# Fitting a minibinder to stage III sporulation protein AB

An arginine, with its long, positively charged side chain, stands near one end of a largely hydrophobic helical surface on stage III sporulation protein AB from Symbiobacterium thermophilum. This surface is the site for a 65-residue minibinder. Every structure and effect described here comes from computer prediction, with no binding measured.

Target sequence: MTLKLLGAALTVLAPSWIGFQIAARYARRPAELRGFQNGLAVLVTEVEYGATPMPDALRSAARASGPVAGAVLADAADRLEGGGGITPGEALAAALEERRGATCLTPADQEILAALVPVLGASDRRDQVRHLRLALERLAAAEAEATDERRRYEKMYRYVGVLSGLALVLILI

Starting binder: EEQEEEPMKILVKALKKLLAKLIKKLDEISKNSGNSEETKKIIKKIELLIIIIIKMIEIIEEALD

Backbone model:
């Protein structure tokens, strides 16, 4: 009797939890993409007009980027200041890889940022600004796509998860 | 976009097939069974399952549209 109720609760909770986790990824992706856009916009300004050292530029960008993108950019700044002769692009790549699981970025989103890796700190100012602006356009397009996906799928995964759990309880009990 | 639609279309098809089986089962039980308390519980359970599956189909189809 008590064991049956515990089993029923776990049967509802597991599909519901999975559904909510998937829904949460759809809910967060647009804001994460916007955060990276805000950060890269700061980098464009710092690279184009300033003589700001790259670690300082990355920290300024991180402050504009929200919690997820900001953590990545701040981590890149920390790695760059840590020495070892790495480029800003290599520092960014390491930060992205380390924090891959903390983001809701798709592999396609990650490729947009990866395109900056060989450029940042390794090419001239003009070339860096050009690649940063291209990444901004690609991130804006990705954000628009993510917003549409959120509108379509966030509710679906939440509700279907709960409904699947309720259906399983009815079948098993 | 299209990657997500194909698995969902397969799921909708399977849910509609299951829905058809449940409706048929409900009709059979309603015609062939008496009015025992156990029969009433089974009928109610199947009715609730049908409602749940219809709702799931509706929600998934709205997301596909």
């Amino acid at each position: 009797m008590t064991l049956k109720l515990l089993g029923a609760a776990l049967t509802v909770l597991a599909p519901s939890w999975i559904g909510f986790q998937i829904a949460a990824r759809y809910a967060r992706r647009p804001a994460e993409l916007r955060g990276f856009q805000n950060g890269l916009a700061v980098l464009v300004t710092e690279v184009e007009y300033g003589a700001t050292p790259m670690p300082d530029a990355l920290r300024s960008a991180a402050r504009a980027s929200g919690p997820v993108a900001g953590a990545v950019l701040a981590d890149a700044a920390d790695r760059l200041e840590g020495g070892g002769g790495i480029t800003p692009g290599e520092a960014l790549a390491a930060a992205l890889e380390e924090r891959r699981g903390a983001t809701c970025l798709t592999p396609a989103d990650q490729e947009i940022l990866a395109a900056l890796v060989p450029v940042l700190g390794a090419s001239d100012r003009r070339d860096q600004v050009r690649h940063l602006r291209l990444a901004l356009e690609r991130l804006a397009a990705a954000e628009a796509e993510a917003t549409d996906e959120r509108r379509r799928y966030e509710k679906m995964y939440r509700y279907v998860g709960v409904l699947s759990g309720l259906a399983l309880v009815l079948i098993l009990i | 976009e299209e990657q997500e639609e194909e698995p969902m279309k397969i799921l909708v098809k399977a849910l509609k097939k299951l829905l058809a089986k449940l409706i048929k089962k409900l009709d059979e039980i309603s015609k062939n069974s008496g009015n025992s308390e156990e029969t009433k519980k089974i009928i109610k359970k199947i009715e609730l399952l049908i409602i749940i599956i219809i709702k799931m189909i509706e929600i998934i189809e709205e997301a596909l549209d």

The binder's second helix lies along the target from Arg152 to Ile173, while its first helix reaches Tyr26 and the area around Tyr153. Mutations always refer to the binder, and each trial is compared with the best design so far.

## Trial 1

Q: Are E1D and E4Q together predicted to weaken or strengthen association with the target?

A: They do neither, and are not kept. In the first helix, Gln4 preserves Glu4's hydrogen bond to target Tyr26, bonds to Tyr157 and rests against Tyr153. At the binder's tip, Glu1 only grazes Tyr153, whereas Asp1 sits near the like charge of target Glu149. Gains and repulsion may cancel.

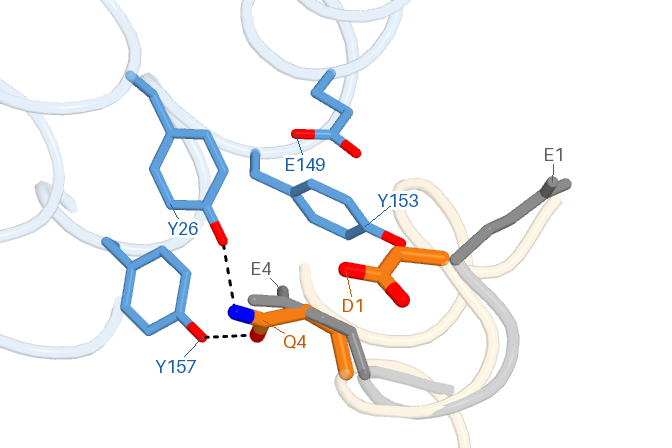
E4Q and E1D with target Tyr26, Glu149, Tyr153 and Tyr157; old side chains are gray, new ones orange and target residues blue. Dashes in these pictures mark polar contacts in a single prediction; some don't hold up in repeat predictions, and the text doesn't count them.

## Trial 2

Q: Does M56Y give a better, worse or equivalent binder in the prediction?

A: A far worse binder. Met56, in the second helix, lies against target Leu163, and with tyrosine there the binder cannot be placed reliably. A rigid ring may not fit where a flexible chain does.

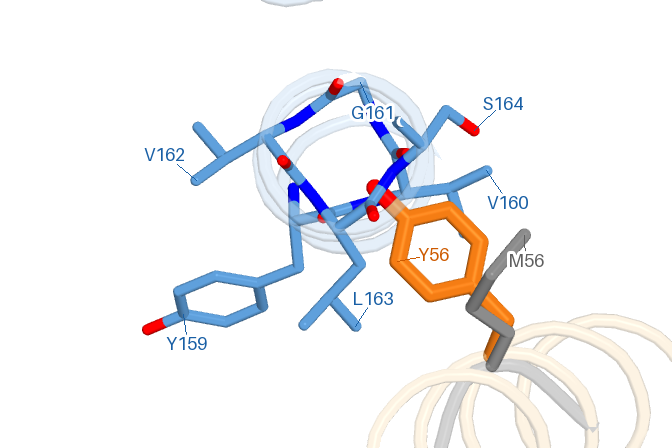
M56Y laid onto the earlier design's pose, with target Tyr159 through Ser164.

## Trial 3

Q: Is L48V with I60F computed to be affinity-enhancing, affinity-reducing or affinity-neutral?

A: Strongly affinity-reducing. On the second helix, Leu48 meets target Leu170, and Ile60 meets Met156 and Val160. The variant has no trustworthy docked position. Valine may fall short or phenylalanine may crowd its neighbours, but we cannot separate the two.

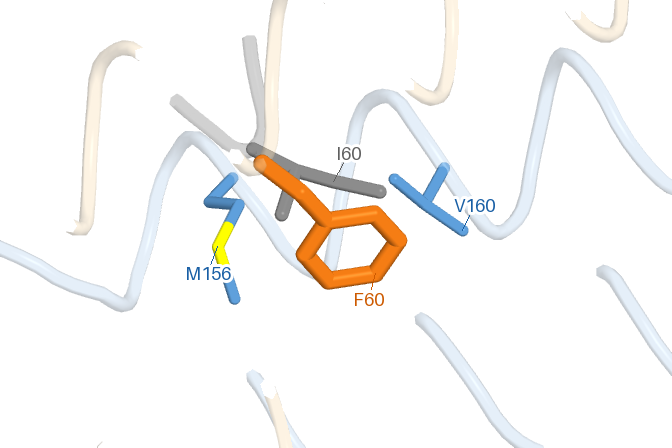
I60F with target Met156 and Val160.

## Trial 4

Q: Is the variant with E4F, I52W, I60V and A63D predicted to be the better binder?

A: No, predicted far worse, with no dependable arrangement of the complex. Phe4 cannot make Glu4's hydrogen bond to target Tyr26. Trp52 adds bulk where Ile52 fits against target Leu163, Leu166 and Ala167. Val60 offers less to target Met156 and Val160, and Asp63 brings charge where Ala63 touches Tyr153 and Met156. Any of these could contribute.

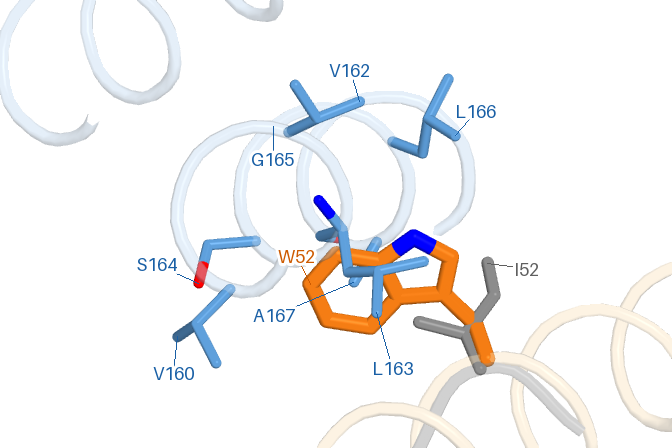
I52W laid onto the earlier design's pose, with target Val160 and Val162 through Ala167.

## Trial 5

Q: Are E5I, L48M, M56A and E62D likely to make the binder stickier?

A: No, likely much less sticky, and its placement becomes uncertain. Glu5 only brushes target Tyr153, and Glu62 has no lasting contact. Suspicion therefore falls on replacing Leu48 beside target Leu170 and shortening Met56 beside Leu163, though neither is isolated.

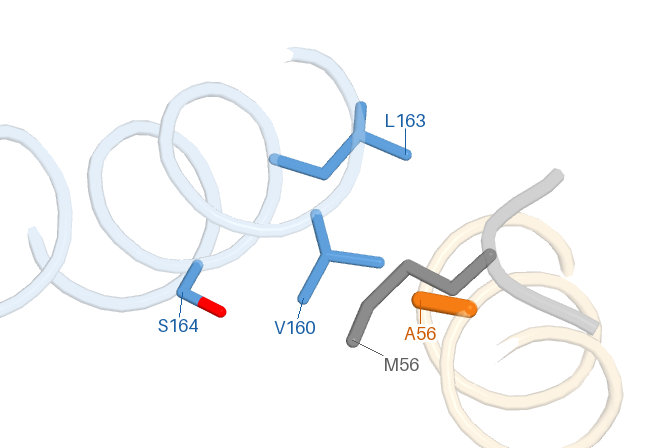
M56A with target Val160, Leu163 and Ser164.

## Trial 6

Q: Are L48K and I60L predicted to weaken or strengthen the association?

A: They weaken it greatly, leaving no convincing complex. Lys48 puts a charge where leucine meets target Leu170. Leu60 stays hydrophobic but moves the branch of the side chain that meets target Met156 and Val160. Either charge or shape could be responsible.

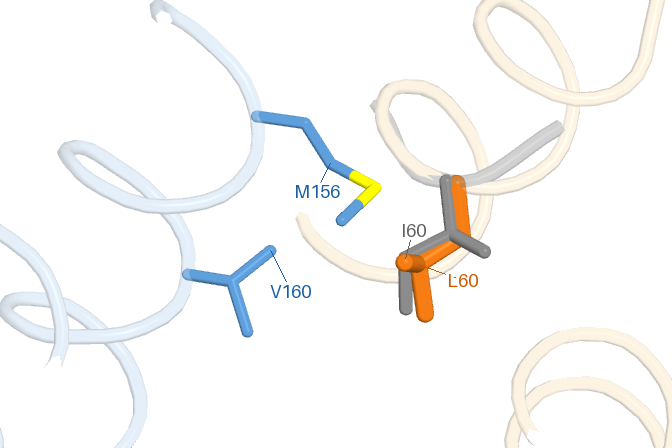
I60L laid onto the earlier design's pose, with target Met156 and Val160.

## Trial 7

Q: How is L49Q expected to bind: better, worse or equivalently?

A: Far worse. Leu49, on the second helix, nestles among target Ala167, Leu170 and Ile171, and the glutamine variant finds no reliable position. Glutamine is similar in size, so the likely problem is a polar amide on a hydrophobic patch.

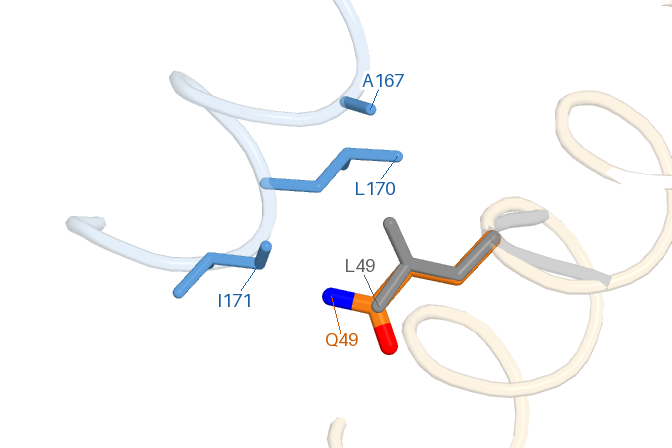
L49Q laid onto the earlier design's pose, with target Ala167, Leu170 and Ile171.

## Trial 8

Q: Would you expect K55M to enhance affinity, reduce it or leave it alone?

A: It is predicted to enhance affinity, and is carried forward. Both Lys55 and Met55 lean on target Leu163 from the second helix. Methionine offers a similarly long chain without the charged tip, which probably suits a leucine neighbour better.

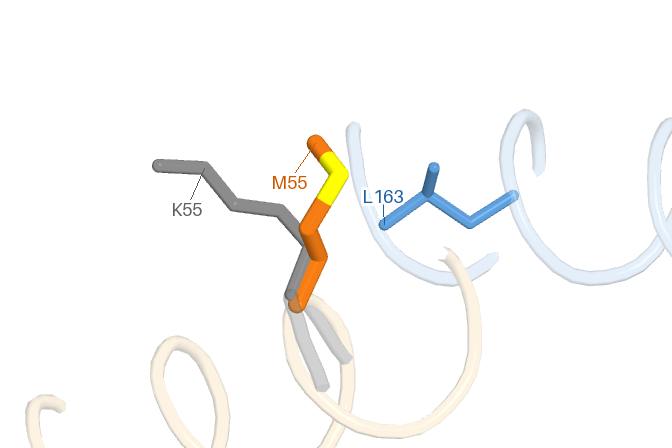
K55M with target Leu163.

## Trial 9

Q: Do E1Q and A63L make a better predicted binder?

A: No, predicted far worse, with no credible docking. Gln1 removes a negative charge near target Glu145, which seems harmless. Ala63, near the end of the second helix, sits against target Tyr153 and Met156 while its backbone hydrogen-bonds to Arg152. Leucine may be too large there, although it is not tested alone.

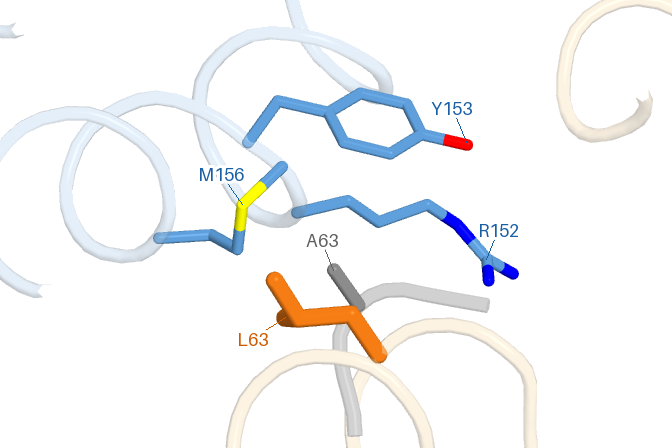
A63L with target Arg152, Tyr153 and Met156.

## Trial 10

Q: Is I52M likely to make the binder stickier?

A: No, likely less sticky. Met52 keeps Ile52's contacts with target Leu166 and Ala167 but loses Leu163. Binder Lys45 gains contact with target Leu170, apparently without compensating. Isoleucine's compact, branched shape seems to fill this spot better.

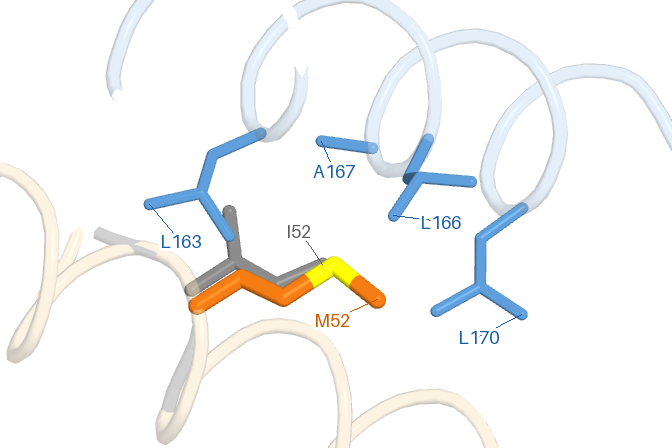
I52M with target Leu163, Leu166, Ala167 and Leu170.

## Trial 11

Q: Do I59H and A63D weaken or strengthen the modelled association?

A: They weaken it sharply, and the binder's position becomes unclear. Histidine puts a polar ring where Ile59 meets target Met156 and Tyr159. Asp63 might seem a partner for target Arg152, but it also brings charge to alanine's place against Tyr153 and Met156. Both changes could disturb hydrophobic packing.

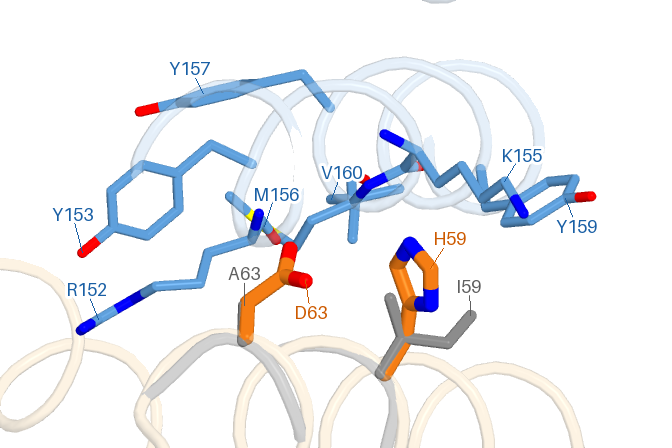
A63D and I59H laid onto the earlier design's pose, with target Arg152, Tyr153, Lys155, Met156, Tyr157, Tyr159 and Val160.

## Trial 12

Q: Is M56T predicted to be a better, worse or equivalent binder?

A: A worse binder. Thr56 touches target Val160 in place of Met56's partner, Leu163. Taken with the tyrosine result, this suggests that position 56 needs both reach and flexibility.

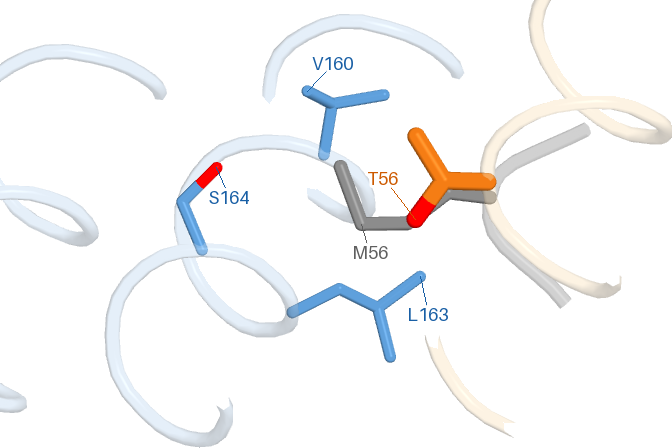
M56T with target Val160, Leu163 and Ser164.

## Trial 13

Q: Is M8L affinity-enhancing, affinity-reducing or affinity-neutral in the prediction?

A: Affinity-enhancing, and it is kept. On the first helix, Leu8 retains Met8's contacts with target Tyr153 and Met156 but lets go of Tyr157, and binder Glu4 loses a hydrogen bond to that tyrosine. These losses do not explain the gain. Perhaps the less flexible leucine settles into place more easily.

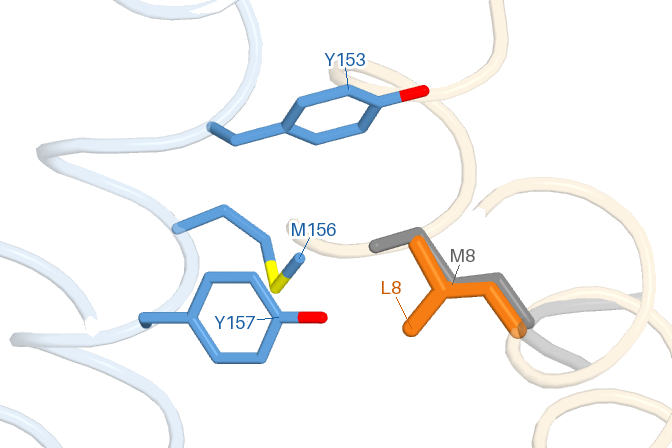
M8L with target Tyr153, Met156 and Tyr157.

## Trial 14

Q: Is the variant with L8F and A63M predicted to be the better binder?

A: No, predicted far worse. Phe8 still touches target Met156 but loses Tyr153. Met63 keeps alanine's hydrophobic partners and lies against target Arg152, yet the backbone hydrogen bonds from binder positions 63 and 64 to that arginine disappear. Binder Ile59 gains target Val160. The added bulk may displace the helix end, though either mutation could be involved.

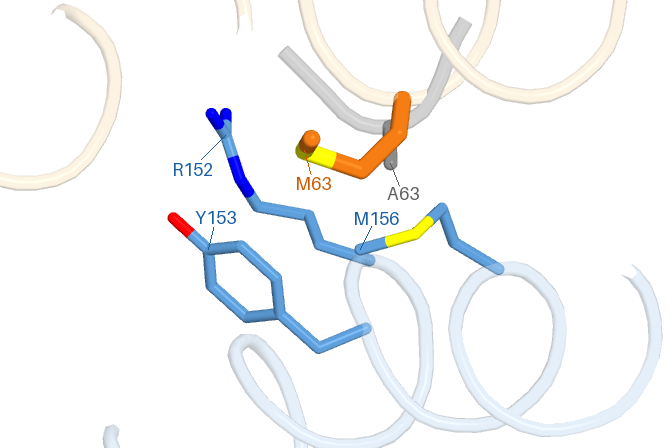
A63M with target Arg152, Tyr153 and Met156.

## Trial 15

Q: Are E1K and I59L likely to make the binder stickier?

A: Yes, likely stickier, and both are carried forward. Lys1 gives up Glu1's backbone hydrogen bond to target Glu149 and makes no lasting contact. Leu59 keeps target Tyr159 and trades Met156 for Val160. A better fit at 59 is plausible, but so is a benefit from removing negative charge near the target's glutamates.

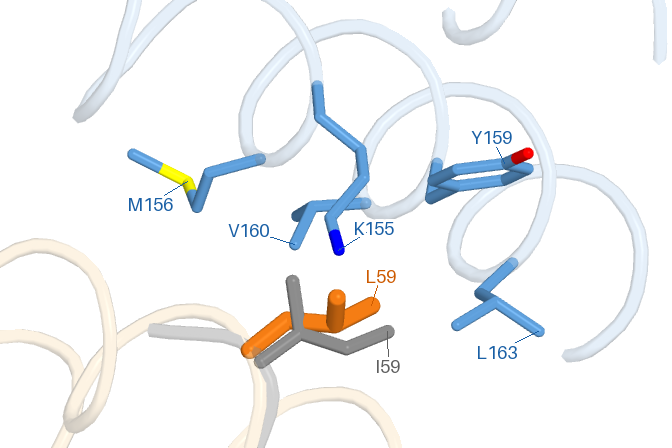
I59L with target Lys155, Met156, Tyr159, Val160 and Leu163.

## Trial 16

Q: Are K1S, L22N, I54K and D65A predicted to weaken or strengthen the association?

A: They strengthen it, and all are kept. Ser1 just grazes target Glu149, and Ala65, like Asp65, only brushes Arg152. Positions 22 and 54 make no persistent target contact before or after. Binder Glu4 gains target Tyr153, while Leu49 loses Leu170 and Ile52 loses Ala167. These shifts offer no clear explanation, and no single mutation can be credited.

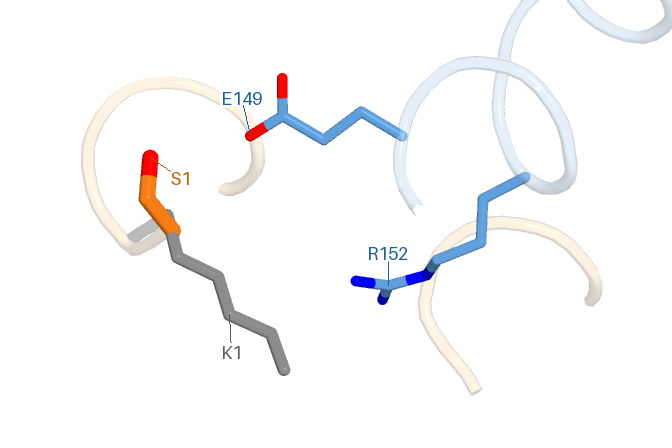
K1S with target Glu149 and Arg152.

## Trial 17

Q: Does E5R give a better, worse or equivalent predicted binder?

A: An equivalent one, so it is not kept. Glu5, on the first helix, forms a salt bridge with target Arg152, whereas Arg5 puts like charges together. Meanwhile, a backbone hydrogen bond to Arg152 passes from binder Leu64 to Ala65. The salt bridge appears dispensable, perhaps because the arginine still has the helix end to hold.

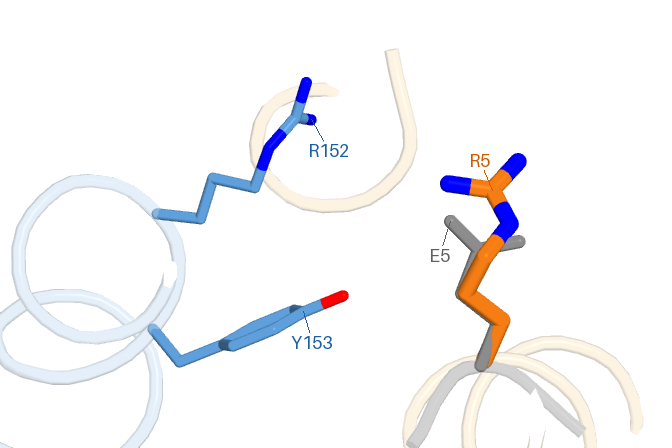
E5R with target Arg152 and Tyr153.

## What this target wants

The best design overall comes from trial 16 and carries E1S, M8L, L22N, I54K, K55M, I59L and D65A. It is predicted to bind far better than the start, with a confidently modelled interface.

Final binder: SEQEEEPLKILVKALKKLLAKNIKKLDEISKNSGNSEETKKIIKKIELLIIIIKMMIELIEEALA

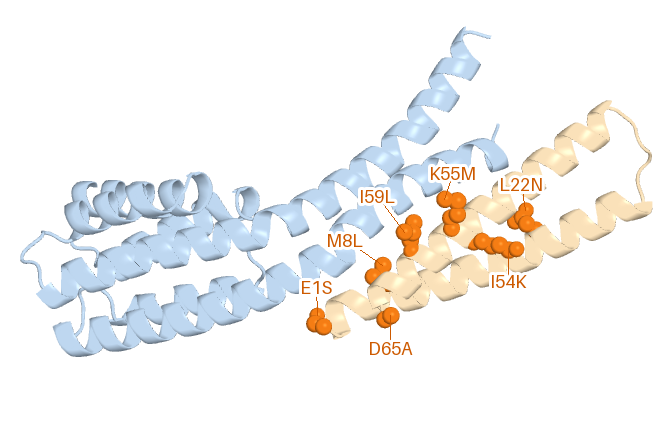
The final complex, with the target pale blue, the binder pale orange and side chains that differ from the start as orange spheres.

The predictions favor a closely fitted, nonaromatic hydrophobic face on the binder's second helix. Leu49 covers target Ala167 and Ile171, and branched Ile52 meets Leu163 and Leu166. Flexible Met55 and Met56 both reach target Leu163. Leu59 meets target Tyr159 and Val160, and Ile60 meets Met156 and Val160. On the first helix, leucine is preferred to methionine at position 8, where it finally touches target Tyr153, Met156 and Tyr157.

Polar contacts frame this face. Binder Glu4 hydrogen-bonds to target Tyr26, Lys45 to the backbone of Ile173, and the backbones of Ala63 and Leu64 to Arg152. Glu5's salt bridge seems optional.

The predictions argue against glutamine at 49, methionine at 52, and tyrosine or threonine at 56. They also favor keeping Leu48, Ile60 and the small Ala63, since every variant that changes them fares far worse, though always alongside other mutations.